How does an antibody hold a surface that is partly oily and partly charged? At this site, exposed strands offer hydrophobic side chains and backbone groups ready to hydrogen bond, with a glutamate among them. The neighboring loop presents lysine, asparagine and arginine. A binder has to suit both kinds of chemistry at once.

Our target is a SpaA-like prealbumin fold domain-containing protein from Streptomyces, possibly just one domain of it: MTPTTGSLTLDKTDAKNGRPLAGAVFELWRESNDVPGLQTTGADPDTLTDAGCSTDGAGQCAFDDLPLGEYYLREIAVPEGYVLPANPVSGPFEVTEANSSEGVTVELSNKRGEPCKGKDCKDDTHKSTHA

We start from this antibody Fv: VH: EVQLVQSGAEVKKPGASVKVSCKASGYNIVFYYMYWVRQAPGQGLEWIGEILALEDIENFNEKFKSRATLTVDTSTSTAYLELSSLRSEDTAVYYCARGRSLDYWGQGTLVTVSS VL: DIQMTQSPSSLSASVGDRVTITCKASQNDDPAVAWFQQKPGKAPKGLIRSGDTLLSGVPSRFSGSGSGTDFTLTISSLQPEDFATYYCQQKYDGTITFGQGTKVEIK

Every structure and every change in binding you will hear about is computed by a model, and none is measured. Numbering runs sequentially along each chain. Antibody residues carry VH or VL, and residues without a chain label belong to the target. Each mutant is built on the best design so far, which I call the working design.

We begin with VL K91D, in CDR-L3, where the lysine only grazes the target loop at K16, N17 and G18. In the model, this mutation appears to impair binding. The aspartate stays just as peripheral. VL D93 gains a salt bridge to K16, while VH R100 loses its hydrogen bond to T13, so the cost may be indirect. We keep the lysine.

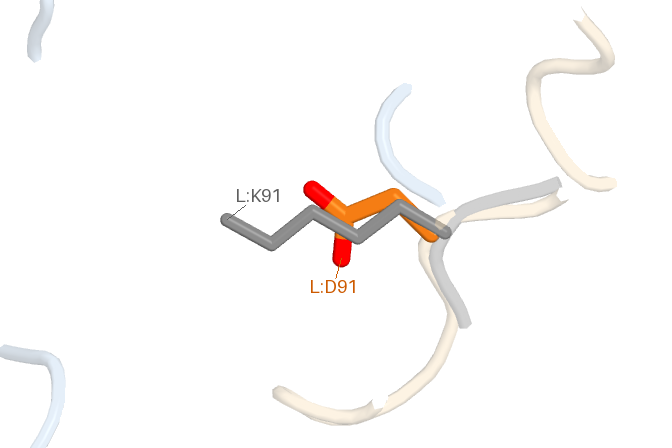
VL K91D, with no target residue near enough to draw; in these close-ups the old side chain is gray, the new one orange and target residues blue. These views use one predicted model apiece and draw its polar contacts as dashes; the text counts only contacts that most of the models share.

Next door is VL Y92E, replacing a tyrosine that rests against K16 and N17. Predicted binding deteriorates relative to the working design. The glutamate forms a salt bridge with K16, as does VL D29, but the ring's packing is gone. Exposed charge pairs compete with water, and these probably do not repay that loss. The tyrosine stays.

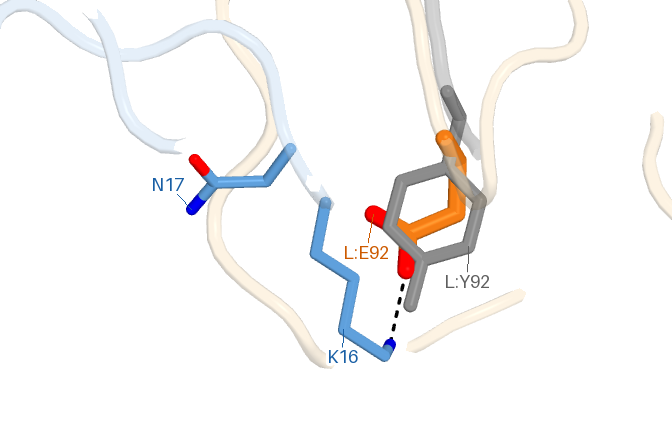
VL Y92E beside target K16 and N17.

Now VL D30T, in CDR-L1. This aspartate makes backbone hydrogen bonds with N17 and R19 and a salt bridge with R19. On this prediction, the mutation would make binding much weaker. The model cannot place the mutant with confidence, so we have no new contacts to read. Threonine lacks the charge to pair with arginine, a plausible cause, and we retain the aspartate.

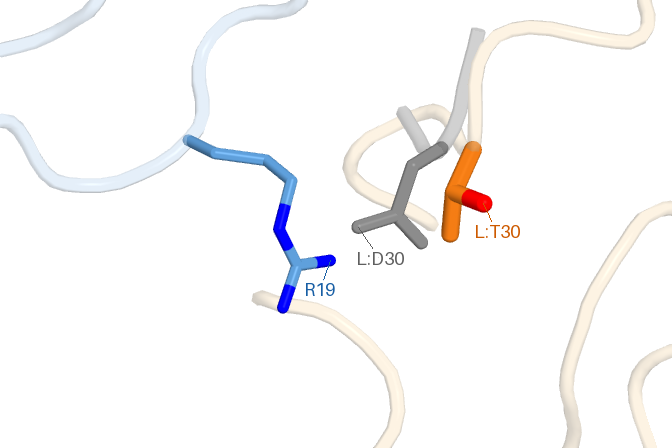
VL D30T with target R19.

VL T53I changes a CDR-L2 threonine that has no persistent contact with the target. The likely effect is that modelled binding gets neither stronger nor weaker. Isoleucine finds no partner either, which may explain the indifference, although VL D30 loses its backbone hydrogen bond to N17. We leave this mutation behind.

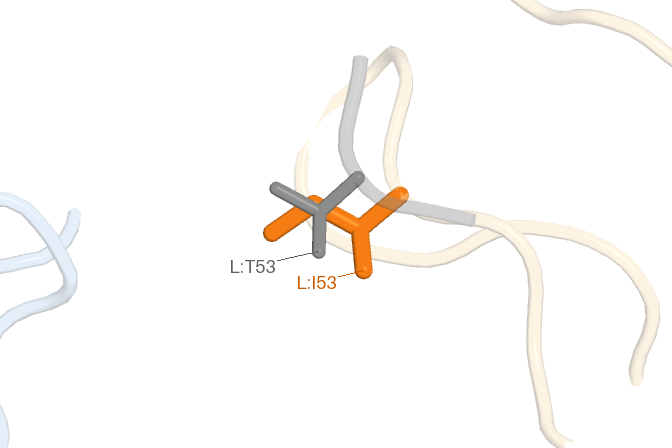
VL T53I, with no target residue within drawing range.

With VL D30Y we return to the aspartate that engages N17 and R19. Tyrosine appears to impair predicted binding severely, and again no reliable complex emerges. A small neutral residue and a large one have both fared poorly here, suggesting that the negative charge facing R19 is what counts. The working design is unchanged.

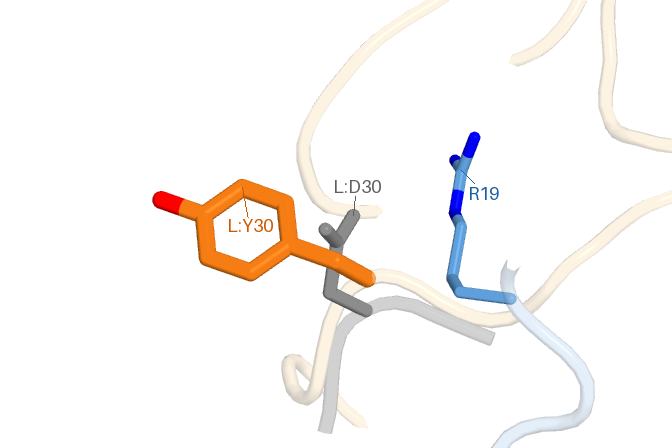
VL D30Y with target R19.

The next mutant combines VH L52H and VL A32V. The leucine, in CDR-H2, only brushes E107. The alanine, in CDR-L1, lies against G18 and R19 and shares a backbone hydrogen bond with N17. Computed binding improves over the working design, and we carry both mutations forward.

The histidine hydrogen bonds to the backbone of E107, the valine packs against N17 and R19, and the antibody shifts on the target. VH F31 now reaches V106 and pairs backbone to backbone with E107, while VH Y32 leans on E107. In exchange, VL residues 29 through 32 give up backbone hydrogen bonds to the loop. Closer engagement of the strand probably outweighs those losses, but we cannot divide the credit between the mutations.

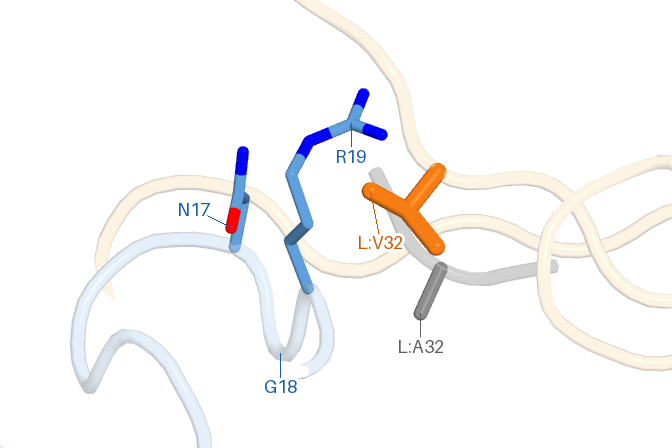
VL A32V among target N17, G18 and R19.

Consider VH Y33D, in CDR-H1, where the tyrosine makes a backbone hydrogen bond to E107. On this prediction, the mutation would make binding stronger, so it joins the working design. The backbone bond survives, but the aspartate sits close to the like charge of E107, which should be unfavorable. VH E55 gains packing against S109, perhaps because removing the ring lets it settle. The contacts explain this result only partly.

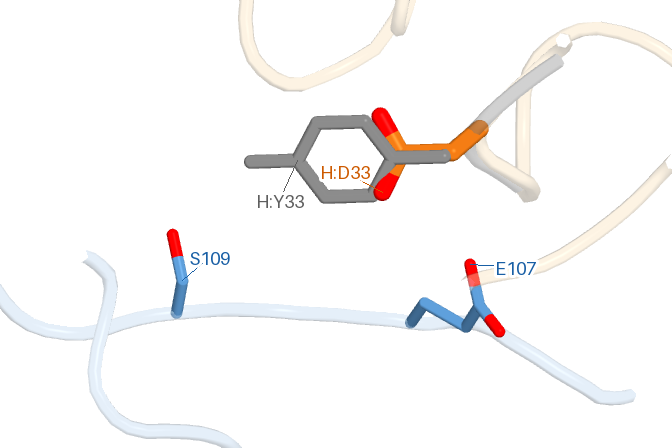
VH Y33D near target E107 and S109.

Now we pair VH F31K with VH G99H. The phenylalanine covers F93, V104 and V106 and bonds to the backbone of E107. The glycine, in CDR-H3, makes only glancing contact with E107. The expected effect is that binding gets much weaker, and we take neither mutation. There is no trustworthy pose to inspect. Lysine would put charge on a hydrophobic patch, and histidine may not fit where glycine did; either could be responsible.

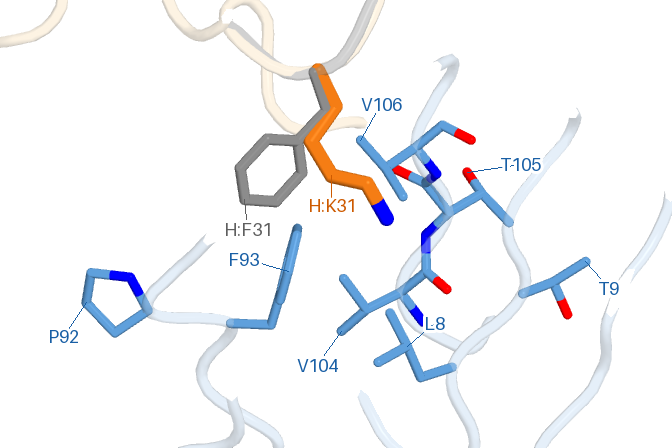
VH F31K laid onto the earlier design's pose, with target residues including F93, V104 and V106.

Another pair is VH E55Y with VH G99R. The CDR-H2 glutamate lies against L108 and S109 and hydrogen bonds to both the side chain and backbone of S109, while the glycine again just skirts E107. Together these appear to impair predicted binding greatly, and both are dropped. The model finds no convincing arrangement. Lost bonds to S109 or crowding at VH position 99 could explain it, but neither mutation is tested alone.

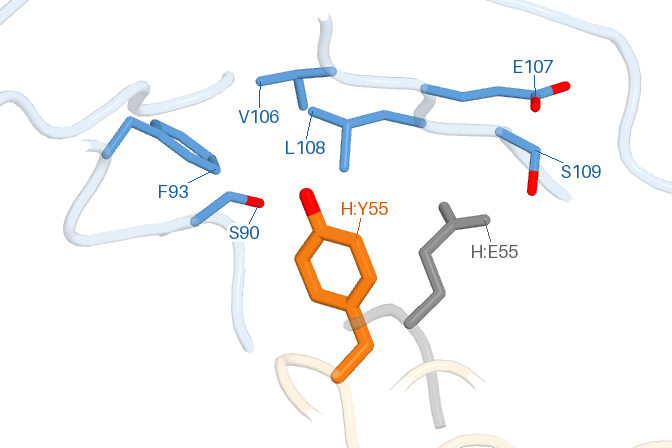
VH E55Y with target residues including L108 and S109.

VH Y32L replaces the CDR-H1 tyrosine that now rests on T105 and E107. Modelled binding improves, and the working design takes the leucine. It packs against the same residues, and VL S50 regains contact with P20. Perhaps a more compact hydrophobic side chain lets both chains seat better; the aromatic ring seems unnecessary in this pose.

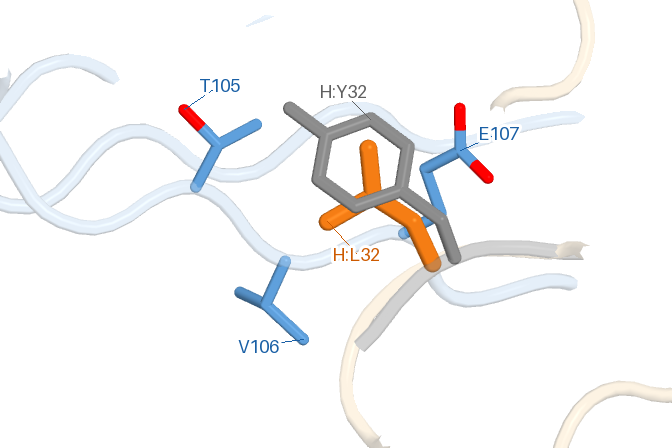
VH Y32L against target T105, V106 and E107.

In CDR-H3 we try VH R100Y. The arginine packs against T13 and E107, hydrogen bonds to T13, and makes backbone-mediated bonds with E107 and L108. On this prediction, binding would be about the same. Tyrosine preserves those backbone-mediated bonds and the packing, adds contact with L108, and loses the bond to T13.

Elsewhere, VL D29 gains a salt bridge to R112, VL D30 trades a bond to N17 for packing on R19, and VH D33 no longer crowds the charge of E107. These changes seem to balance, suggesting that reach and hydrogen bonding matter more here than positive charge. We stay with arginine.

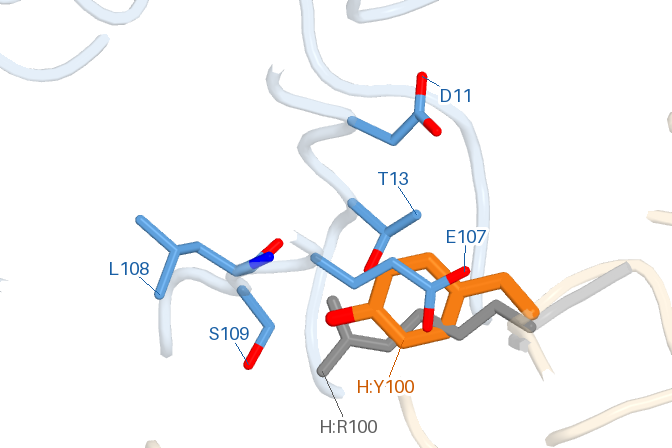
VH R100Y with target residues including T13, E107 and L108.

Next, VH F31L comes with VL K91D. The phenylalanine spans F93, V104 and V106, and the lysine now lightly touches A15, K16 and N17. The predicted effect is that binding gets much weaker, so neither is kept. Leucine retains F93, V106 and the backbone bond to E107 but misses V104, and the aspartate remains marginal. VH L54 also loses F93, and VH R100 its bond to L108. Thinner hydrophobic coverage may contribute, but VL K91D was unfavorable alone earlier, so we cannot simply blame the leucine.

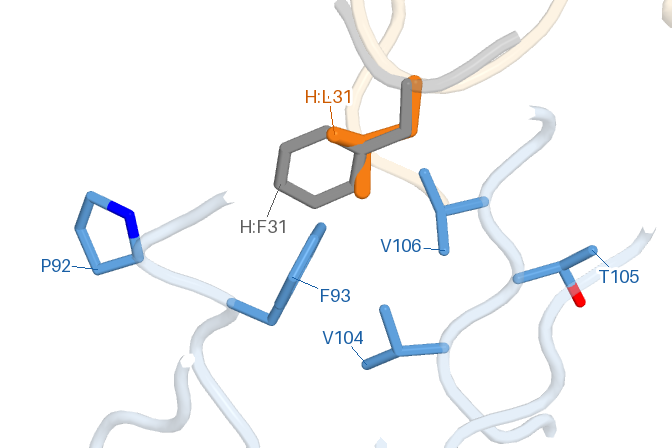
VH F31L with target residues including F93, V104 and V106.

VH F31S changes that same phenylalanine over F93, V104 and V106, this time alone. It appears to impair binding in the model. Serine keeps V106 and the backbone bond to E107 but reaches neither F93 nor V104. VH L54 picks up S90, and VL S50 loses P20. The broad ring probably earns its place by covering the whole patch, and we keep it.

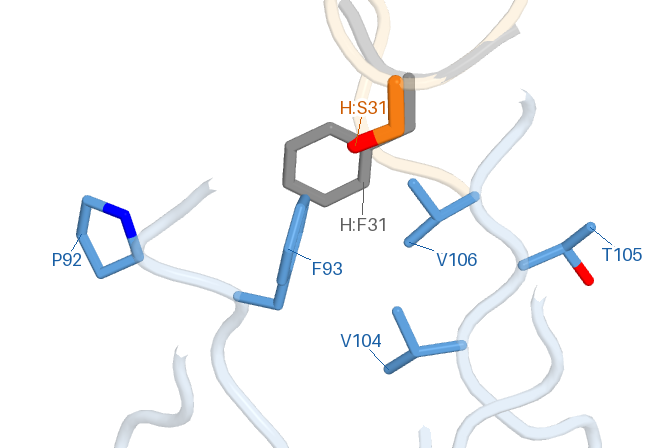
VH F31S with target residues including F93, V104 and V106.

VL R49K alters a framework arginine that scarcely reaches A58. Predicted binding holds steady against the working design. Lysine keeps the charge and makes no lasting target contact, so presumably little is at stake. We do not adopt it.

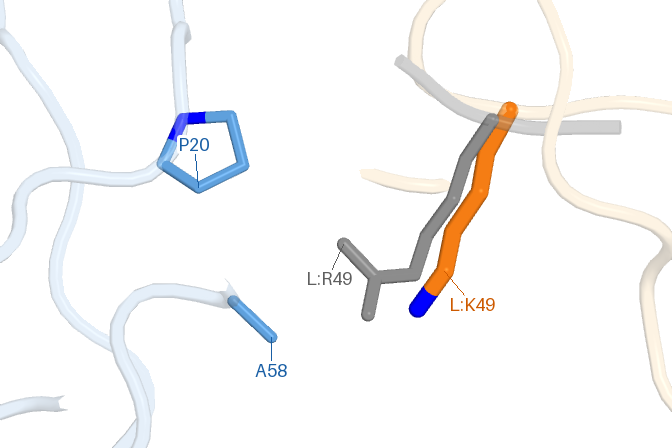
VL R49K near target P20 and A58.

The best design overall therefore carries VH Y32L, Y33D and L52H, with VL A32V. Its interface is modelled with confidence, and it is predicted to bind far better than our starting antibody: VH: EVQLVQSGAEVKKPGASVKVSCKASGYNIVFLDMYWVRQAPGQGLEWIGEIHALEDIENFNEKFKSRATLTVDTSTSTAYLELSSLRSEDTAVYYCARGRSLDYWGQGTLVTVSS VL: DIQMTQSPSSLSASVGDRVTITCKASQNDDPVVAWFQQKPGKAPKGLIRSGDTLLSGVPSRFSGSGSGTDFTLTISSLQPEDFATYYCQQKYDGTITFGQGTKVEIK

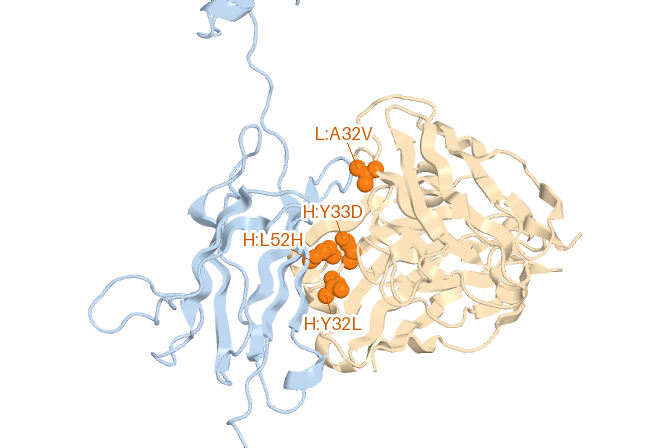
The final complex, with the target pale blue, the binder pale orange and side chains that differ from the start as orange spheres.

So what does this target want? Along the strands, the predictions favor an aromatic ring at VH 31 over F93, V104 and V106, supported by VH L54, and a compact hydrophobic residue at VH 32. They favor hydrogen bonding along E107 to S109, supplied by VH F31, D33, H52, E55 and a long arginine or tyrosine at VH 100. At the loop, they favor a negative charge at VL 30 facing R19 and a ring at VL 92 against K16, with VL V32, S50 and D93 completing the contact.

They argue against shrinking VH F31, neutralizing VL D30, or making VL 91 or 92 acidic merely because a target lysine is nearby. Bulk at VH 99 is suspect, though only tested alongside other mutations. Above all, the predictions favor preserving packing and backbone pairing over adding exposed salt bridges.